Mutating a nanobody against Gp149 from Wphvirus

The target, Gp149 from Wphvirus, had this sequence: MRYKARVAKHRRQHAKVAQLEYDNYMLKEELSITQDELYDALNALRLWYNADETSELTEAYEFTKSFMKKHGIYIITIPFKPKEGE

The starting nanobody, numbered sequentially like the target, was: EVQLVESGGGQVETGGSLRLSCQASGSTDSINRMAWFRQRPGKEREFVATIFSRSGFITYGSSVKGRFTISRDNAKSTVYLQMNSLKPEDTAVYYCYASGQRSSSWGQGTQVTVSS

The predicted pose of the binder on its target:
């Protein structure tokens, strides 16, 4: 009777630890993905904010396209596209 | 402040290759990205390629994608532009550019000439 209760308690503790280890691993993976997305998004904003001539606007446009593709963000059009020669 | 020194420009035949180098000095820890721009004769300045310092994220202008490769050597604070399958239309002054949180810098440019 008491031996079976000790084994059951020990199994519950092992299952709890295993679940916490899995959850911690999954949260770390999600955080890493989110940090990469945030870093790329901030760089896109910096490029658009600091662009002073057409060539820099073109850089911002091309980066934004690649960023959207890299992170699986698919939009039919980017809201702004630099005109040629500006 | 960051100083940029380009090298590797010159003359090459159509279909040939060149490798440009840009070495940064000074406050290089503040650099967020390094890039190449070019100015063809009688044309406005044009975006060529950029690479971000932390992530290594790379972007190309549409006219050079597939032919040019940007790369870096962080130990030397140096960025390279490998130019393959060169065309007469690639004839330009190539400028290195570095941008950081509070400042940006341009190199003096290096001439690339692609003969027919």
């Amino acid at each position: 009777m008491r031996y079976k209760a000790r084994v059951a308690k020990h199994r519950r503790q092992h299952a709890k630890v295993a679940q916490l280890e899995y959850d911690n691993y999954m949260l770390k993976e999600e955080l890493s993905i989110t940090q990469d997305e945030l870093y790329d998004a901030l760089n896109a904003l910096r490029l658009w904010y600091n662009a002073d001539e057409t060539s820099e606007l073109t850089e911002a446009y091309e980066f934004t396209k690649s960023f959207m593709k890299k992170h699986g963000i698919y939009i039919i059009t980017i809201p702004f596209k630099p005109k040629e020669g500006e | 402040e960051v100083q940029l020194v380009e090298s590797g420009g010159g003359q090459v035949e159509t279909g040939g290759s060149l490798r440009l180098s840009c070495q940064a000095s000074g406050s290089t820890d503040s650099i967020n990205r390094m890039a190449w721009f070019r100015q063809r004769p009688g044309k406005e300045r044009e975006f060529v390629a950029t690479i971000f310092s932390r992530s290594g994220f790379i972007t190309y202008g549409s006219s050079v994608k597939g032919r040019f490769t940007i790369s870096r050597d962080n130990a030397k604070s140096t960025v390279y532009l490998q130019m393959n399958s060169l065309k007469p239309e690639d004839t330009a002054v190539y400028y290195c550019y570095a941008s950081g949180q509070r400042s940006s810098s341009w190199g003096q440019g290096t001439q690339v000439t692609v003969s027919s």

All structures and binding outcomes here were computed, and none was checked by experiment.

The first variant changed the binder's N to S at position 32 and F to Q at position 52, and ranked far below the starting design. In CDR1, N32 had only grazed the target's Y39, N43 and R46, while F52 in CDR2 lay against target N43, L47 and F63. The variant could not be placed reliably, perhaps because polar glutamine suited that partly hydrophobic patch poorly.

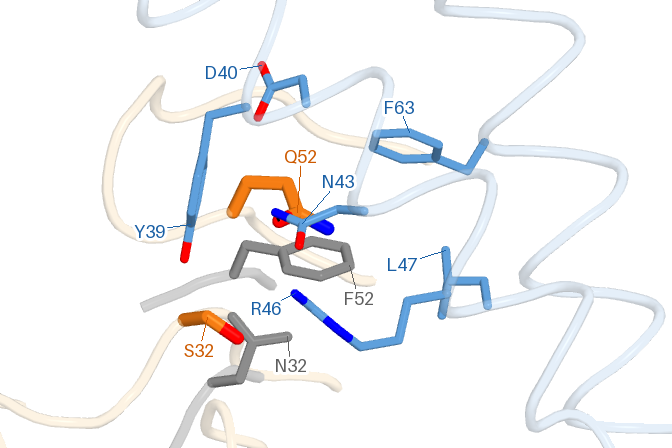
Positions 32 (N to S) and 52 (F to Q) near target N43, R46, L47 and F63, with old side chains gray, new ones orange and target residues blue. In every panel, a dashed line is a polar contact in that particular model; the discussion ignores those that don't recur across predictions.

N to L at position 32 with F to H at position 52 underperformed the start in silico. Histidine kept a ring where phenylalanine had met target L47 and F63, but a more polar one. The docking was uncertain, leaving the effect of either mutation unclear.

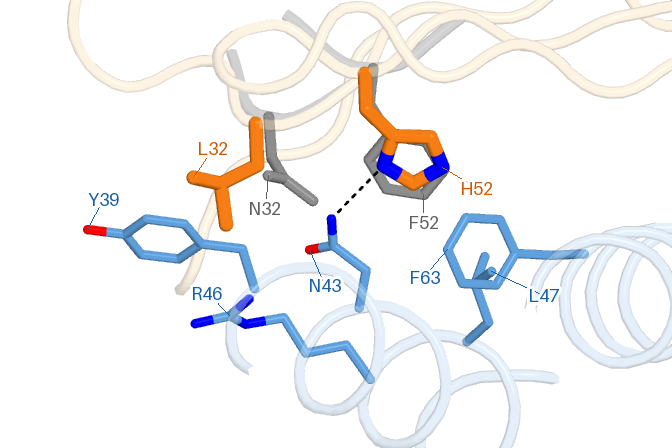
N to L at 32 and F to H at 52, beside target N43, R46, L47 and F63.

Combining N to S at position 32, R to F at position 54 and S to I at position 55 made binding far less likely, by the model. The binder's R54 and S55, both in CDR2, had rested on target Y39. Hydrophobic replacements may have been unwelcome so near the target's acidic D36 and D40, though no dependable complex emerged to show it.

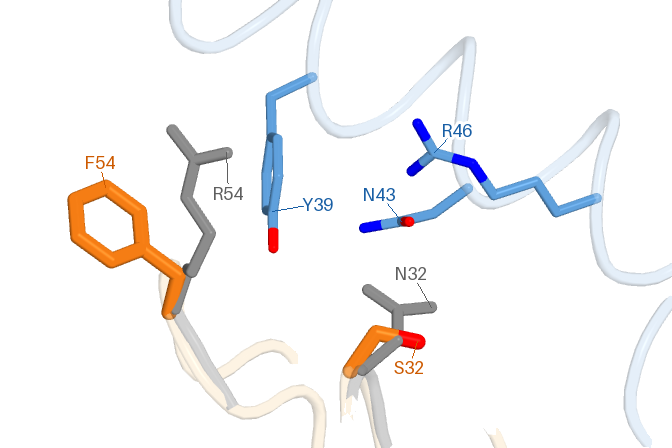
R to F at 54 and N to S at 32, overlaid on the earlier pose with target Y39, N43 and R46.

With R to N at position 54 and S to L at position 55, the design ranked much lower than the start. Its orientation was unresolved, but both original partners of target Y39 had again been replaced, this time with position 32 untouched. That suggested a sensitive stretch of CDR2.

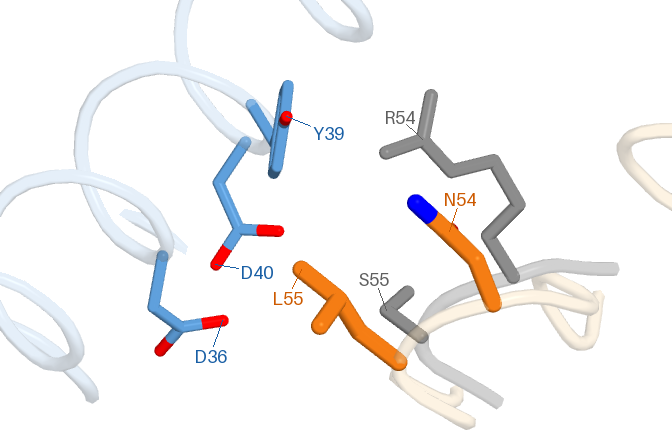
R to N at 54 and S to L at 55, with target D36, Y39 and D40.

The next variant carried D to S at position 29, G to T at position 100 and S to H at position 104, and ranked about level with the start. Position 29 in CDR1 and position 100 in CDR3 had no lasting target contact before or after. H104 in CDR3 brushed target D52, and the binder's Y97 gained a hydrogen bond to target E56. These additions brought no clear benefit, and the mutations were not kept.

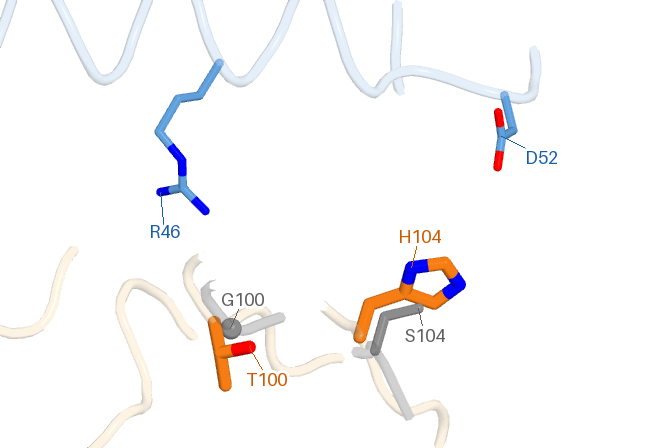
S to H at 104 and G to T at 100, with target R46 and D52.

R to V at position 54 and T to N at position 59 together underperformed the start by a wide margin in silico. The binder's T59, in CDR2, had sat against target E62 and F63. Asparagine lacks threonine's methyl group, and valine lacks arginine's reach and charge. With no trustworthy placement, either loss could have been responsible.

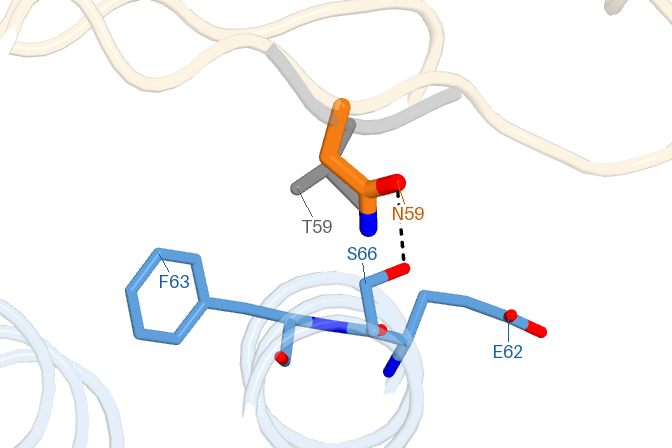
T to N at 59, beside target E62, F63 and S66.

By the model, T to L at position 50 plus T to S at position 59 was far less likely to bind than the start. T50 in CDR2 had touched and hydrogen-bonded to target E59, a bond that leucine's side chain cannot make. Serine removed a methyl group near target F63. Both were plausible costs, although the new contacts could not be established.

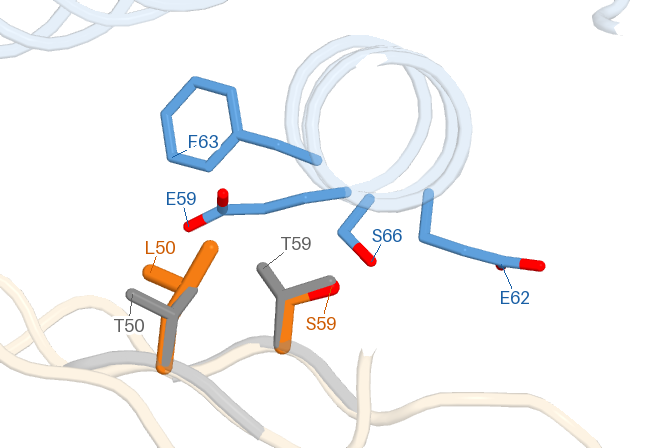
T to L at 50 and T to S at 59, superimposed on the earlier pose with target E59, E62 and F63.

A much lower rank came from N to D at position 32, R to A at position 33 and F to L at position 52. R33 in CDR1 had formed a salt bridge with target E59 and leaned on target L47. Alanine could not supply that bridge, and aspartate added negative charge against a largely acidic face. The binding mode was undefined, so leucine's own effect remained unknown.

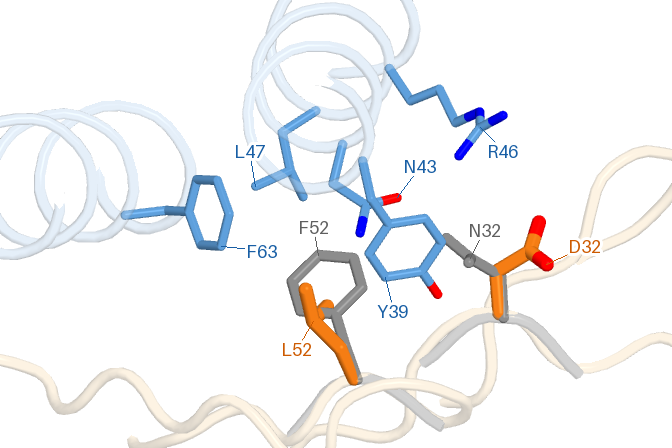
F to L at 52 and N to D at 32, laid onto the earlier pose near target N43, R46, L47 and F63.

F to Y at position 52 with F to L at position 57 ranked below the start. The binder's F57, in CDR2, had spread across target D40, F63, S66, F67 and K70. Leucine probably covered less of this aromatic patch, but the complex was too uncertain to separate that from the added hydroxyl at 52.

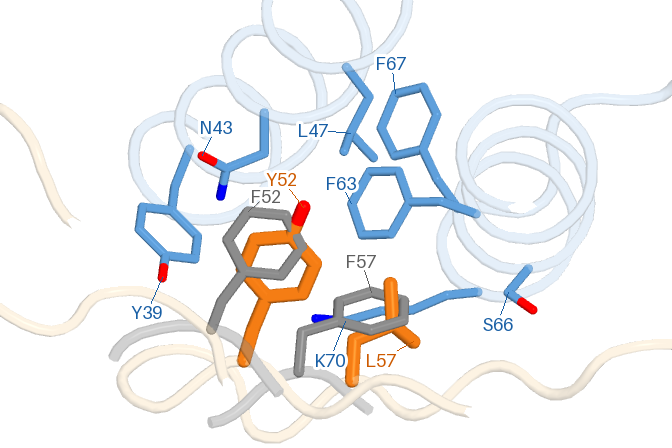
F to Y at 52 and F to L at 57, with target L47, F63, S66, F67 and K70.

Changing F to R at position 57 and T to V at position 59 left the design far less likely to bind, by the model. No convincing arrangement was found. Arginine introduced a charge where a ring had met target F63 and F67, close to the like-charged K70, while valine kept threonine's shape but lost its hydroxyl.

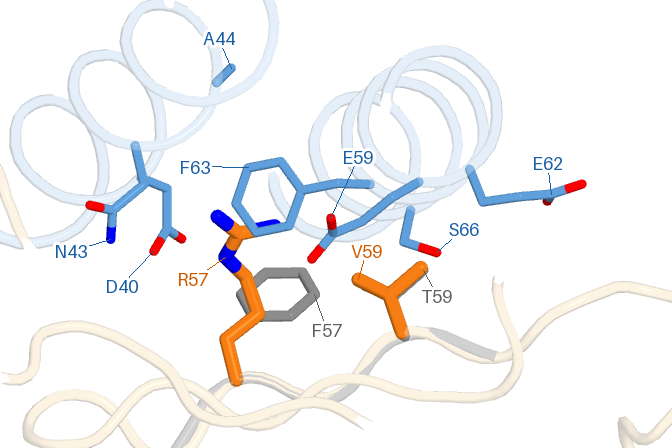
F to R at 57 and T to V at 59, overlaid on the earlier pose with target D40, E62, F63 and S66.

T to H at position 50 and R to Y at position 54 ranked far lower than the start, which was still the best design so far. Histidine may have been too bulky for threonine's place against target E59, and tyrosine removed the positive charge beside target Y39. Neither idea could be checked, since the variant did not dock consistently.

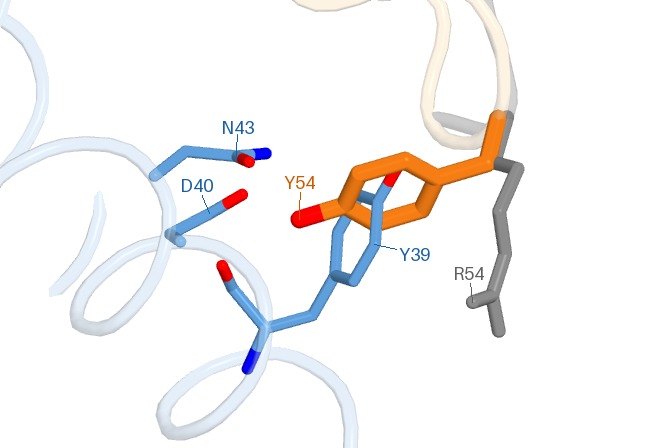
R to Y at 54, superimposed on the earlier pose with target Y39, D40 and N43.

N to Y at position 32, paired with Y to T at position 97, outperformed the start in silico. Where asparagine had made glancing contacts, Y32 lay against target R46 and hydrogen-bonded to target N50. In CDR3, T97 gave up tyrosine's faint contact with target E56. The binder's framework residues F37 and K43 gained contacts with target E59 and E86, respectively, while its R33 left target L47. A ring against arginine's flat end is a plausible source of the gain, though it was not tested alone. Both mutations were carried forward.

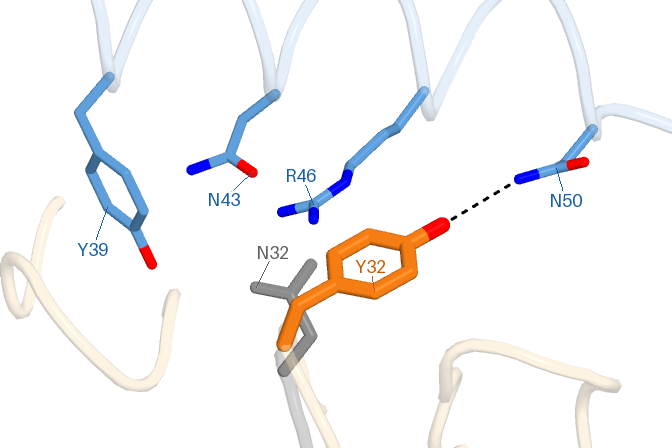
N to Y at 32, with target Y39, N43, R46 and N50.

F to Y at position 52 and R to G at position 54 ranked lower than this new best design so far. Y52 kept phenylalanine's contacts and added a hydrogen bond to target E59, and the binder's R33 returned to target L47. However, R54 had held target Y39 through side-chain contact and a backbone hydrogen bond, and glycine hardly reached it. The binder also lost the contacts of S55 with target Y39, Y32 with N50 and K43 with E86. The loosening around Y39 may have outweighed the gains.

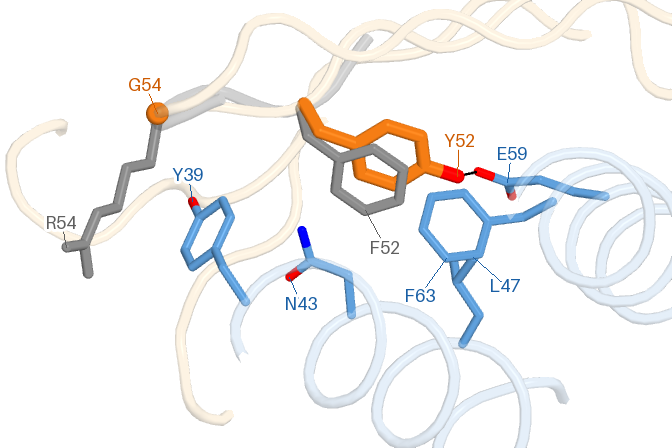
F to Y at 52 and R to G at 54, beside target Y39, N43, L47, E59 and F63.

The variant with R to T at position 33 and T to L at position 59 heavily underperformed the best design so far in silico. Threonine could not replace the salt bridge to target E59, and leucine may have crowded target E62 and F63. No reliable structure distinguished these explanations.

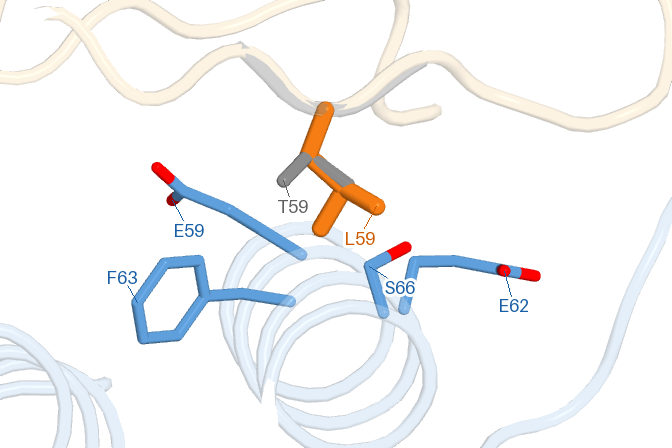
T to L at 59, laid onto the earlier pose with target E59, E62, F63 and S66.

Binding was much less likely, by the model, after F to K at position 52 and R to I at position 54. Lysine put a charge where phenylalanine had met target L47 and F63, and isoleucine replaced the long side chain lying on target Y39. Either might explain why the variant found no settled position.

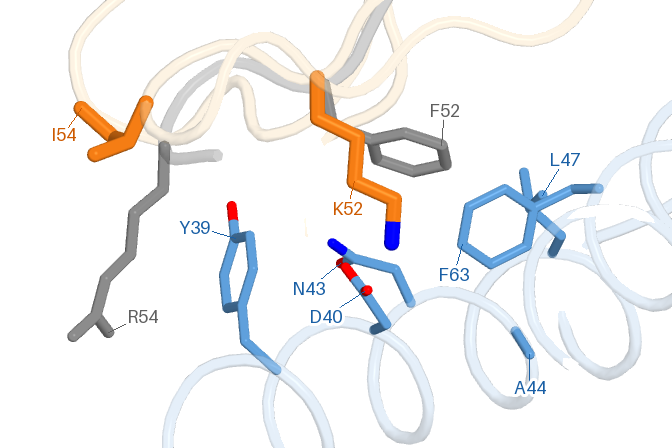
F to K at 52 and R to I at 54, overlaid on the earlier pose with target Y39, N43, L47 and F63.

Y to W at position 32 with S to T at position 55 ranked above the best design so far. Tryptophan stayed on target R46 and reached L47, giving up the hydrogen bond to N50. T55 traded serine's contact with target Y39 for contact with D36 and a hydrogen bond to D40, while the binder's K43 lost target E86. Unlike the isoleucine and leucine tried at 55, threonine retained a hydroxyl for the nearby acids. Either mutation could have helped, and both were kept.

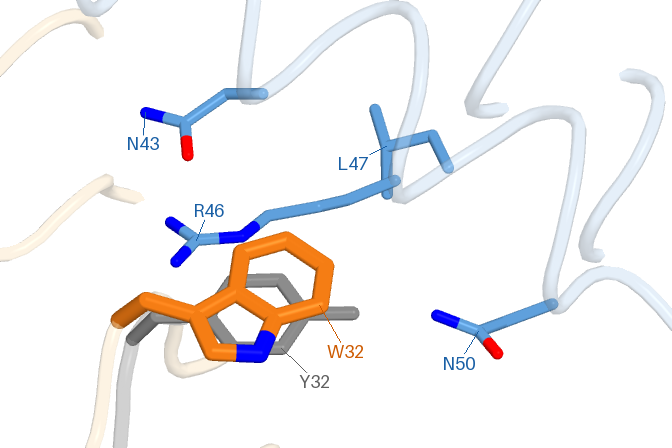
Y to W at 32, near target N43, R46, L47 and N50.

T to N at position 50 and F to L at position 57 underperformed that design in silico. N50 in the binder preserved threonine's contact and hydrogen bond with target E59. L57, however, touched only target F63, losing D40, S66, F67 and K70, and the binder's framework F47 slipped off target T58. The reduced coverage at 57 seemed the likelier cause.

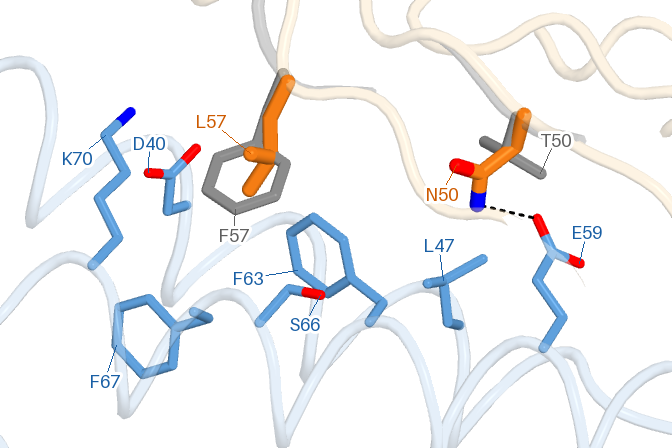
T to N at 50 and F to L at 57, with target D40, E59, F63, S66, F67 and K70.

W to Y at position 32, F to V at position 52 and G to T at position 100 made the design more likely to bind than the best design so far, by the model. Y32 retained target R46 but not L47. V52 also left L47, kept target N43 and F63, and added Y39, while T100 stayed clear of the target, as glycine had. The binder's R54 gained a salt bridge to target D36 and its T55 reached Y39, although its R45 lost a salt bridge to target E53. Compact valine may have let CDR2 settle closer, but its contribution was not isolated. All three mutations were kept.

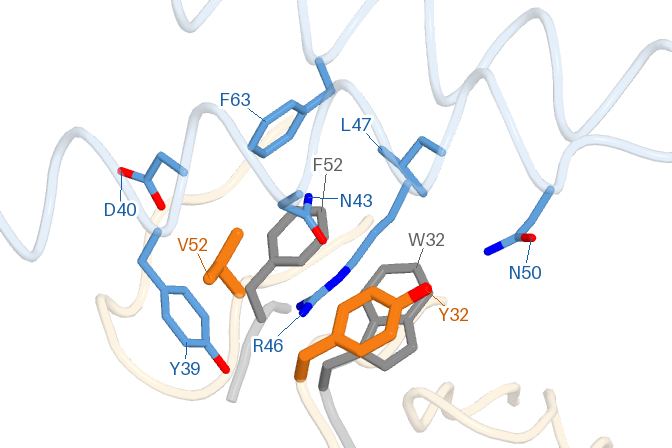
F to V at 52 and W to Y at 32, beside target Y39, N43, R46, L47 and F63.

That variant was the best overall, ranking far above the start with a moderately confident predicted interface. It differed from the start by Y32, V52, T55, T97 and T100, giving this sequence: EVQLVESGGGQVETGGSLRLSCQASGSTDSIYRMAWFRQRPGKEREFVATIVSRTGFITYGSSVKGRFTISRDNAKSTVYLQMNSLKPEDTAVYYCTASTQRSSSWGQGTQVTVSS

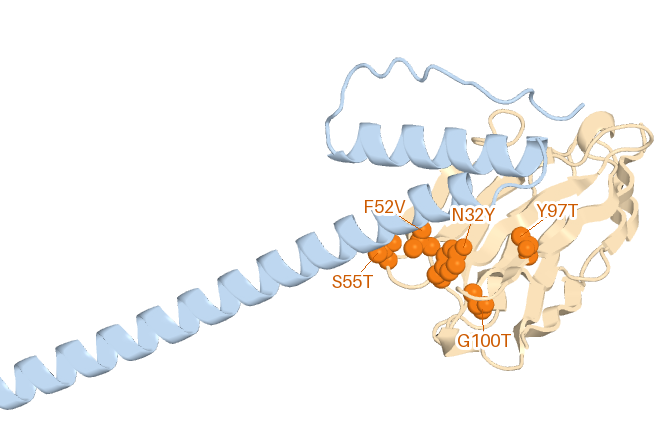
The final complex, with the target pale blue, the binder pale orange and side chains that differ from the start as orange spheres.

The predictions favored a binder that met this helical, largely acidic face with CDR2, helped by CDR1 and the framework, with little direct input from CDR3. They favored an aromatic at 32 against target R46, phenylalanine at 57 across target F63 and F67, and a hydrophobic residue at 52, where valine showed that a ring was not required. The target's E59 was served by the binder's R33 and T50. At the other end, the binder's R54 engaged target Q35, D36 and Y39, and its T55 offered a hydroxyl to D40. The binder's T59 lay on target E62 and F63, while framework F37 and F47, never mutated, covered target S55, E56, T58, E59 and E62.

The predictions argued against replacing R33, T50, R54, F57 or T59, against polar or charged side chains at 52, and against larger aliphatic ones at 55. Since every variant combined mutations, these preferences remain inferences rather than verdicts on single substitutions.